# Mutational analysis of a nanobody designed against the protein component of ribonuclease P

The target was the protein component of bacterial ribonuclease P.

Target sequence: MIAKKHRFYGQGGIRYINRKGSTVRGSLFTVRYVPNKRPASYRAAVVVSKKVTKSAPKRNRIRRRLYELMRTEMGARVLGYDIVIIVFSDKLATMPPQELKAHLSEVLAQVGATS

Starting nanobody, numbered sequentially like the target: QVQLVESGGGPVEAGGSLRLSCAASGRTDDIDLMAWFRQAPGKEREFLSVLFWSDGATSIADSVKGRFTMSRDPAKITVYLQMNGLKPEDTAVYYCAAFELPYDGDDDDGDDEDDWGQGTQVTVSS

In silico complex, binder last:
Amino acid sequence: MIAKKHRFYGQGGIRYINRKGSTVRGSLFTVRYVPNKRPASYRAAVVVSKKVTKSAPKRNRIRRRLYELMRTEMGARVLGYDIVIIVFSDKLATMPPQELKAHLSEVLAQVGATS
Amino acid sequence: QVQLVESGGGPVEAGGSLRLSCAASGRTDDIDLMAWFRQAPGKEREFLSVLFWSDGATSIADSVKGRFTMSRDPAKITVYLQMNGLKPEDTAVYYCAAFELPYDGDDDDGDDEDDWGQGTQVTVSS
Repeated sequence: MIAKKHRFYGQGGIRYINRKGSTVRGSLFTVRYVPNKRPASYRAAVVVSKKVTKSAPKRNRIRRRLYELMRTEMGARVLGYDIVIIVFSDKLATMPPQELKAHLSEVLAQVGATS
Repeated sequence: QVQLVESGGGPVEAGGSLRLSCAASGRTDDIDLMAWFRQAPGKEREFLSVLFWSDGATSIADSVKGRFTMSRDPAKITVYLQMNGLKPEDTAVYYCAAFELPYDGDDDDGDDEDDWGQGTQVTVSS
């Protein structure tokens, strides 16, 4: 699970990022992000709707897999930004770990790139 | 409550094109994004495309990339799915969905009601 300091808490941050943020496209998930003015910090949320899958175990597995990657490997790539990962495919629940890492790494490398 | 009405389906020959429409009405103020899914007989519902309402940004699934395009009418809460190069395996019921993202936090997926339409049948003949 991602550390509490990296979670959104009580301020409507996900709605803010969705309305004001920039987008990195991915085929299985999309990332929206904003600068957060804290160059040594980030916040992240993973949104998986029941419309993606009605299986709560699958939704929870997707969240756990993505948060673990953020905690262990990917958080340093988004320092200075707050991000929302919006998932559109339940394939992320069962995808081989190396493939999941590659998808997330490719998308997160683009956070902060001016278009 | 949001009401979604899909239209534009029907029979089409392989290689042909169709444009699906989905109009939203009712409580539309909180819609953050709209999406297209499909469900072929005996298969689970498959994600096709999403559009973010705030800026019109879209994403599309690899399975239909290059053939399907999503767009919107910003004057109405209406999205479209342009489908080109149709194949028999595209035969399915196509569903529109509306999403409200969670206000904050990540442990709740924004417990949306079933904001699906009844779907529109697309049948691609060889």

All structures and binding outcomes described here were predicted by computation, and none was measured in an assay.

## 1. D108Q

D108, in the binder's CDR3, only grazed R63 of the target. Its mutation to glutamine was predicted to be roughly affinity-neutral. Q108 packed against R63, while binder D109 gained a salt bridge to that arginine and a contact with target K50. These additions brought no clear benefit, and the starting design remained the template.

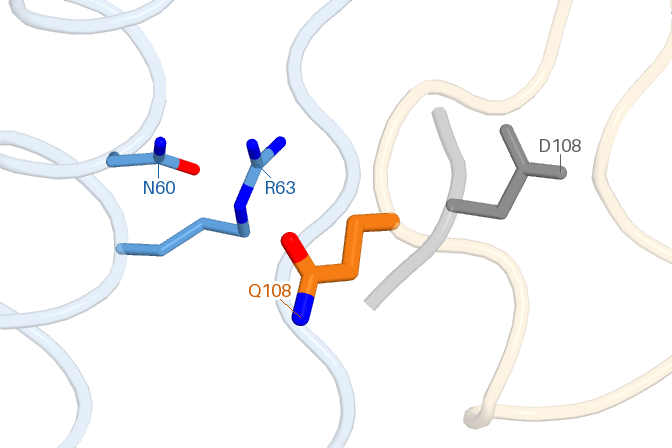
D108Q beside target N60 and R63, with the old side chain in gray, the new one in orange and target residues in blue. Only one of the repeated predictions is pictured each time, with dashes for its possible hydrogen bonds; only those that persist from model to model count as bonds in the text.

## 2. Y103E + G105P

In CDR3, Y103 rested on target G12, and G105 made marginal contact with target F8 and I14. For this variant, predicted binding improved, and it became the template. E103 lay against target Q11, and P105 packed on target I14 and A45. Proline may have stiffened the loop while covering a nonpolar patch, and glutamate may have suited the basic target, but the two contributions could not be separated.

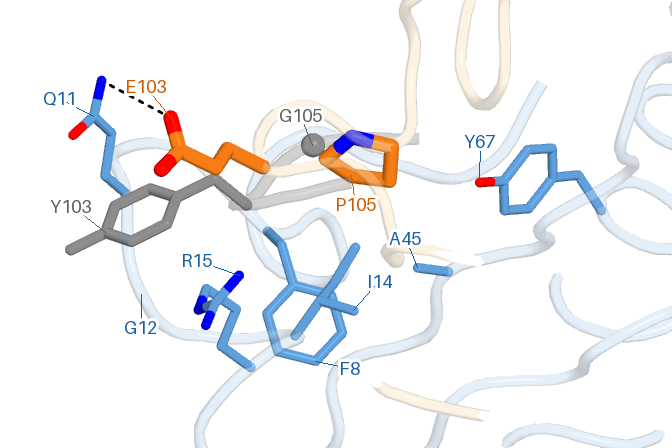
Y103E + G105P with target F8, Q11, G12, I14, R15 and A45.

## 3. D55S + F99L

D55 in CDR2 formed a salt bridge with target R32, and F99 in CDR3 packed on target S49 and K51. With both mutations, the nanobody was expected to bind less strongly, and the template was kept. L99 retained both neighbors, but S55 offered R32 only a hydrogen bond. Losing the charge pair was a plausible cost, although the smaller side chain at 99 may also have contributed.

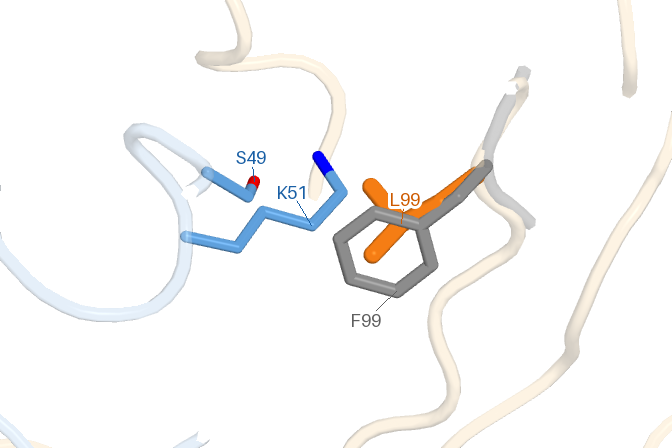
F99L with target S49 and K51.

## 4. D108Q

In the template now carrying Y103E + G105P, binder D108 formed salt bridges with target R59 and R63. The prediction for D108Q in this setting was better binding, and the design became the template. Q108 hydrogen-bonded to R63 and to the backbone of target V46 and V48, while binder D106 gained a salt bridge with target R7.

Unlike a carboxylate, an amide can donate as well as accept hydrogen bonds, which probably helped it engage the backbone. Because the same mutation had been neutral in design 1, its value appeared to depend on how the surrounding loop positioned it.

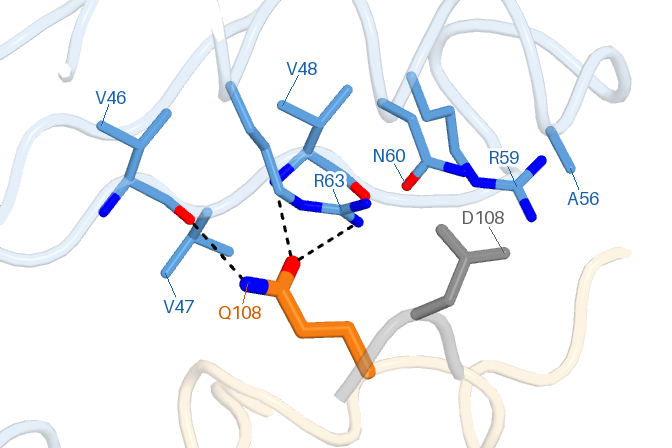
D108Q with target V46, V47, V48, R59 and R63.

## 5. F99N + D109I

Binder F99 packed on target S49 and K51, while binder D109 made a salt bridge with target R59 and a backbone hydrogen bond to target K50. Replacing both greatly hurt predicted binding, so neither mutation was retained. N99 hydrogen-bonded to K51 but lost the packing, and I109 found no stable partner. The loss probably reflected the removal of an aromatic surface, a complementary charge, or both.

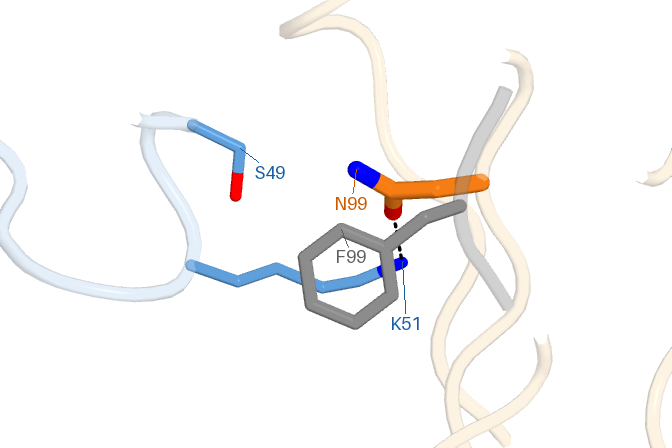
F99N with target S49 and K51.

## 6. D55E + D106R

Binder D55 and D106 formed salt bridges with target R32 and R7, respectively. The pair of mutations amounted to a downgrade in modelled binding and was discarded. E55 preserved its bridge, whereas R106 made no lasting contact. A positive charge near R7 may have been repelled, though the longer acid at 55 could also have disturbed CDR2, where S59 lost its hydrogen bond to target T30.

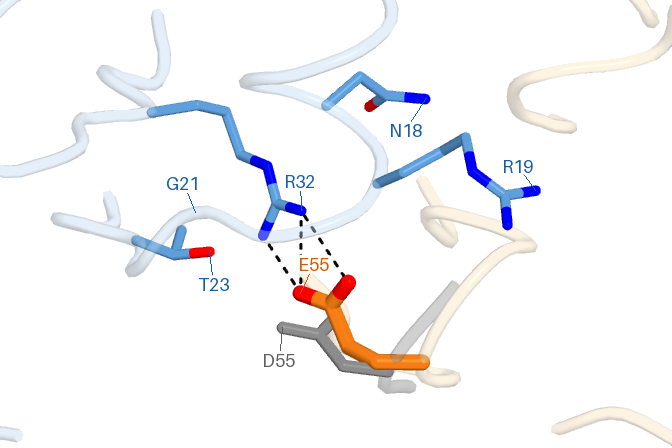
D55E with target N18, R19, T23 and R32.

## 7. D106E

Here only D106, the binder's salt-bridge partner for target R7, was changed. The mutation was computed to be about neutral for affinity, and the template stood. E106 kept the negative charge but scarcely reached R7. This particular bridge therefore seemed dispensable, at least while the position remained acidic.

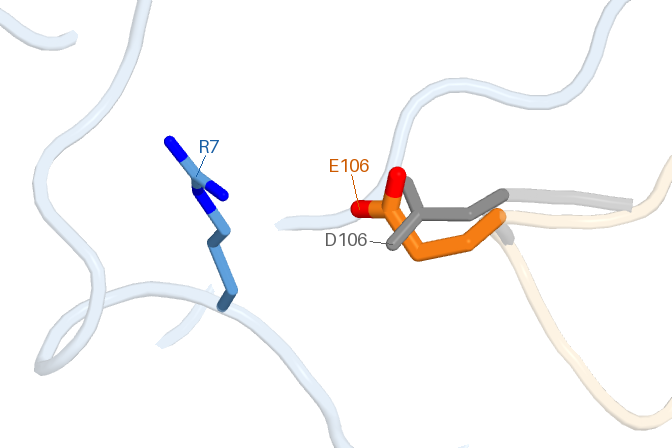
D106E with target R7.

## 8. P102M + P105S

Two CDR3 prolines contacted nonpolar parts of the target: P102 lay on V47, and P105 on F8, I14 and A45. For the variant lacking both, predicted binding deteriorated sharply, and the template was unchanged. M102 only brushed target I14 and R15, S105 hydrogen-bonded to target R63, and binder L101 lost contact with I14. The more flexible loop had probably slipped from its hydrophobic seat.

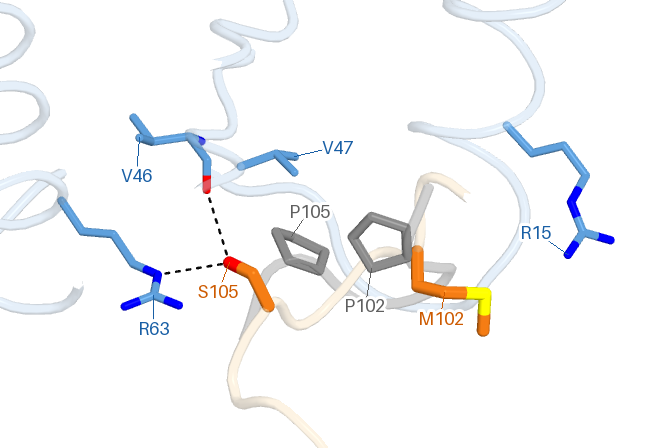
P102M + P105S, with the old binder overlaid on the new pose, near target R15, V46, V47 and R63.

## 9. P102E + P105T

The same prolines, covering target V47 and the F8, I14 and A45 patch, were exchanged for an acid and a small polar residue. So mutated, the nanobody was expected to bind far less strongly, and the prolines were kept. E102 made only glancing contact with I14 and V47, and T105 had no persistent partner. Together with design 8, this suggested a need for compact, rigid, nonpolar residues, without showing which proline mattered more.

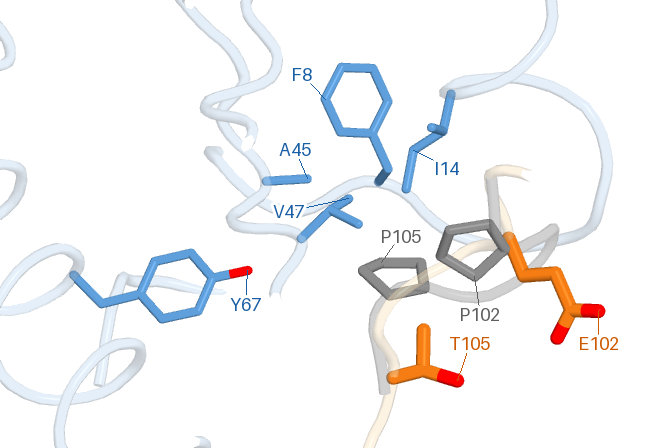
P102E + P105T with target F8, I14, A45 and V47.

## 10. D30K + D55S

D30 in CDR1 lay at the fringe of target R15, and binder D55 was paired with target R32. The computed verdict was worse binding, and the design was set aside. K30 remained peripheral, S55 hardly contacted R32, and binder S54 lost its own hydrogen bond to that arginine. Removing two acids and adding a lysine probably weakened the electrostatic match to this basic surface.

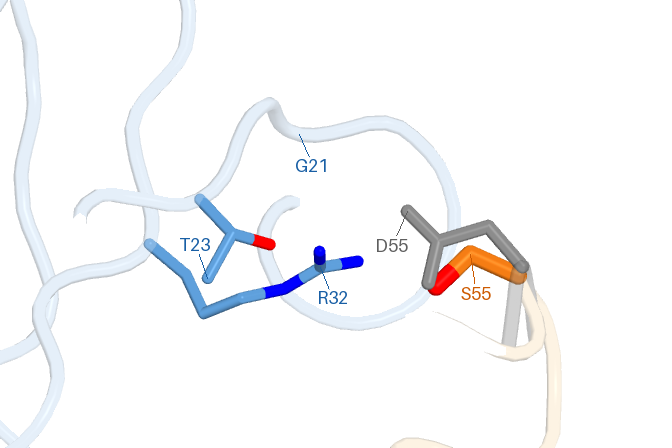
D55S with target G21, T23 and R32.

## 11. S59L + A98Q

S59 in CDR2 packed on target R25 and hydrogen-bonded to target T30 and the G26 backbone. A98 in CDR3 made a backbone hydrogen bond to target K51. Together, the mutations hurt predicted binding and were not carried forward. Q98 kept the backbone bond, but L59 only skimmed target residues 25–27, F29 and T30, and binder D62 lost its contacts with target S27. Leucine, bulkier and lacking a hydroxyl, may have fitted this polar loop poorly.

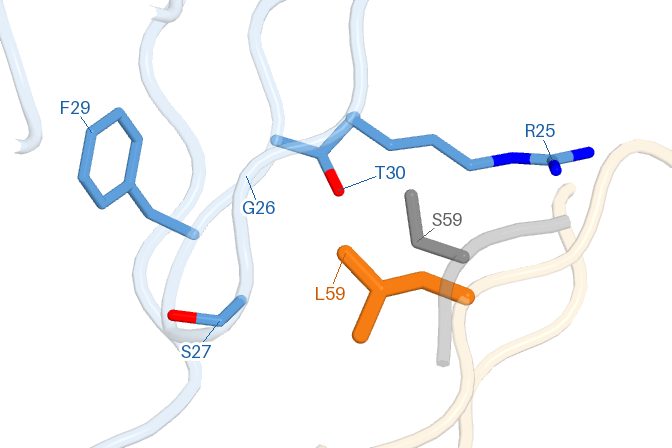
S59L with target R25, G26, S27, F29 and T30.

## 12. D32E + L101W

D32 in CDR1 formed a salt bridge with target R15 and a hydrogen bond to target N18, while L101 in CDR3 packed on target I14, N18 and I86. Enlarging both was a major downgrade in modelled binding, and the template was retained. Both kept their partners, and W101 also reached target V84, although binder L33 lost contact with I86. The contacts did not explain so large a loss; crowding around N18 was one possibility.

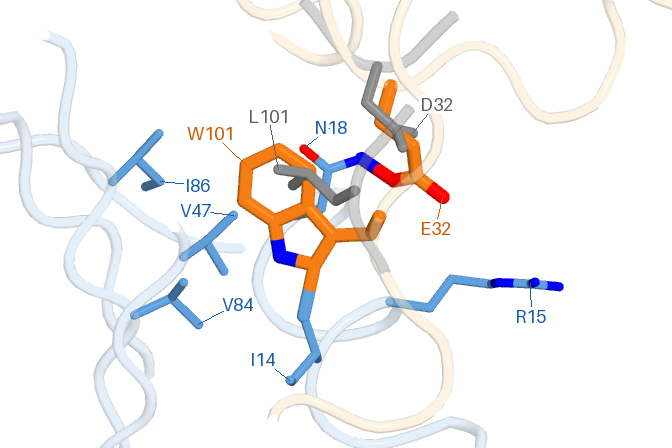
D32E + L101W with target I14, R15, N18, V84 and I86.

## 13. F52H + S54N

In CDR2, F52 packed on target T30, R32 and I86. Its neighbor S54 lay against target R19 and hydrogen-bonded to target R32 and the N18 backbone. The double mutation was predicted to enhance affinity and became the template.

H52 packed on target T23 and R32 and hydrogen-bonded to T30, whereas N54 made only slight contacts. Elsewhere, binder D55 gained a hydrogen bond to T23, binder F99 reached target F88, and binder D115 paired with target K51. A ring capable of hydrogen bonding may have suited this threonine-bearing sheet, but neither mutation was tested alone.

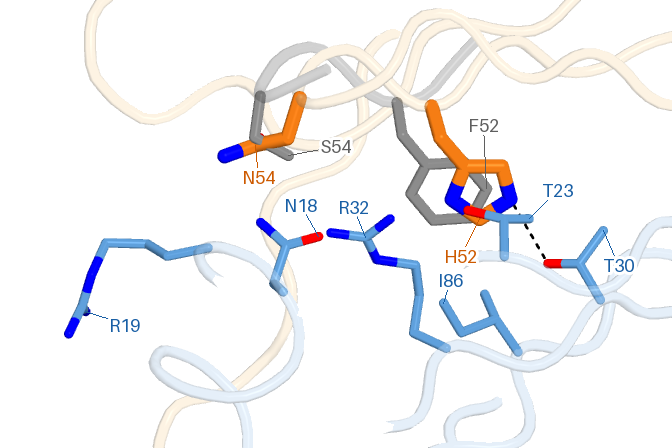
F52H + S54N with target N18, R19, T23, T30, R32 and I86.

## 14. F99R

Binder F99 now packed on target S49, K51 and F88. With arginine there, predicted binding deteriorated, and phenylalanine was kept. R99 contacted only S49, and binder A98 lost its backbone hydrogen bond to K51. A cation was probably a poor neighbor for that lysine and a poor substitute for aromatic packing, in keeping with the earlier designs that replaced the ring.

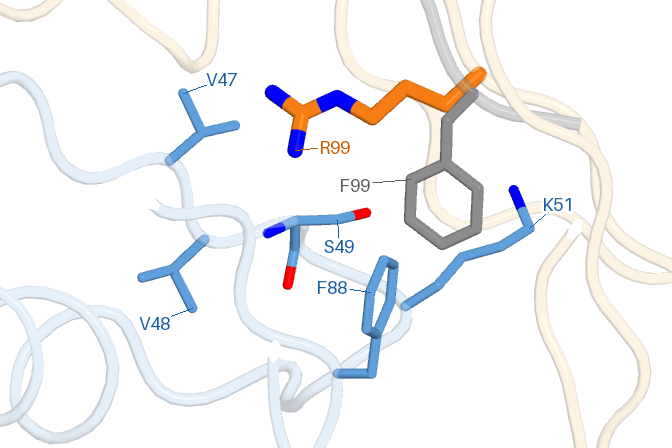
F99R with target S49, K51 and F88.

## 15. D32E + S59R

Binder D32 engaged target R15 and N18, and binder S59 contacted target R25 and the G26 backbone. Carrying both mutations, the nanobody was expected to bind much less strongly, so the template stayed in place. E32 switched to target R32, binder R59 lost the G26 hydrogen bond, and binder H52 no longer packed on target T23 or R32. The pose appeared to have shifted, perhaps because of the longer acid or a repulsion between the new arginine and R25.

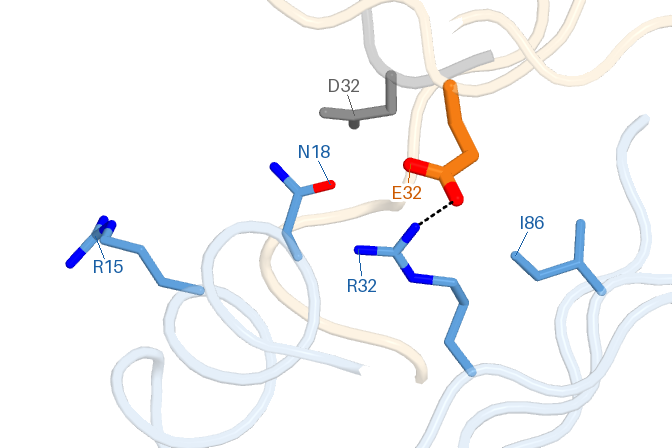
D32E with target R15, N18, R32 and I86.

## 16. D55N

Binder D55 hydrogen-bonded to target T23 and formed a salt bridge with target R32. The prediction for its amide counterpart was worse binding, and the mutation was dropped. N55 kept the T23 bond but lost the bridge, and a new hydrogen bond from binder N54 to R32 apparently did not compensate. Because asparagine nearly matches aspartate in shape, this single mutation pointed to the importance of the charge.

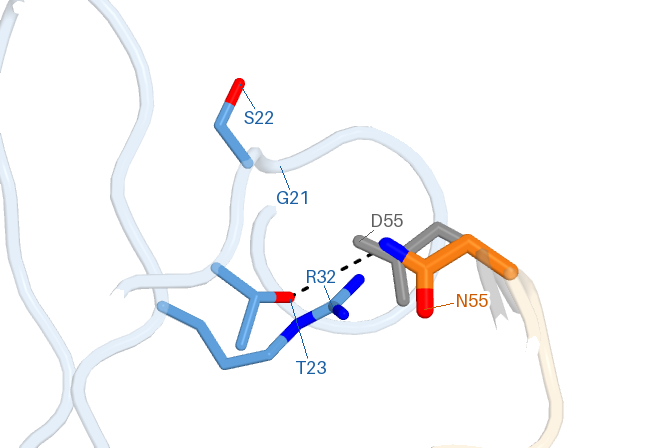
D55N with target G21, S22, T23 and R32.

## The final design and the target's preferences

The best design was design 13, carrying F52H + S54N + Y103E + G105P + D108Q. Its interface was modelled with confidence, and it was predicted to bind far better than the starting nanobody.

Final sequence: QVQLVESGGGPVEAGGSLRLSCAASGRTDDIDLMAWFRQAPGKEREFLSVLHWNDGATSIADSVKGRFTMSRDPAKITVYLQMNGLKPEDTAVYYCAAFELPEDPDDQDGDDEDDWGQGTQVTVSS

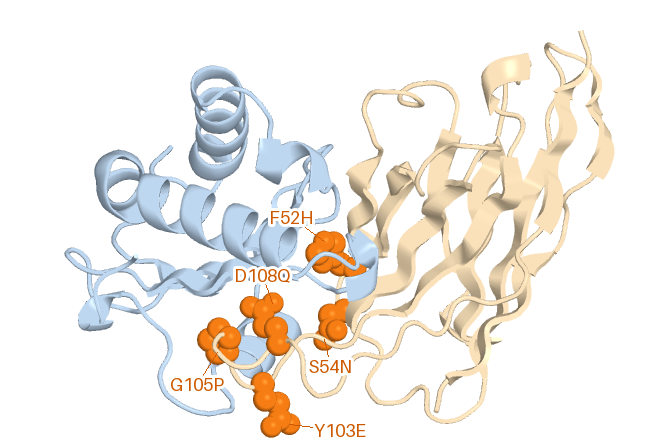
The final complex, with the target in pale blue, the binder in pale orange and side chains that differ from the start as orange spheres.

The predictions favored a binder that covered the target's nonpolar patches closely and met its basic residues with well-placed acids. In CDR3, this meant leucine at 101, prolines at 102 and 105 against target V47, F8, I14 and A45, and phenylalanine at 99 beside target K51 and F88. With that loop in place, glutamine at 108 was preferred to aspartate, probably for its bonds to the target backbone.

The favored acids were binder D32, D55 and D109, facing target R15, R32 and R59, respectively, while 106 accepted either acid. CDR2 did best with polar residues: histidine at 52 together with asparagine at 54, and a small serine at 59.

The predictions argued against adding positive charge, neutralizing D55, replacing F99 or removing the proline pair. Larger side chains at binder positions 32, 59 and 101 also accompanied weaker predicted binding, although these were only examined in double mutants.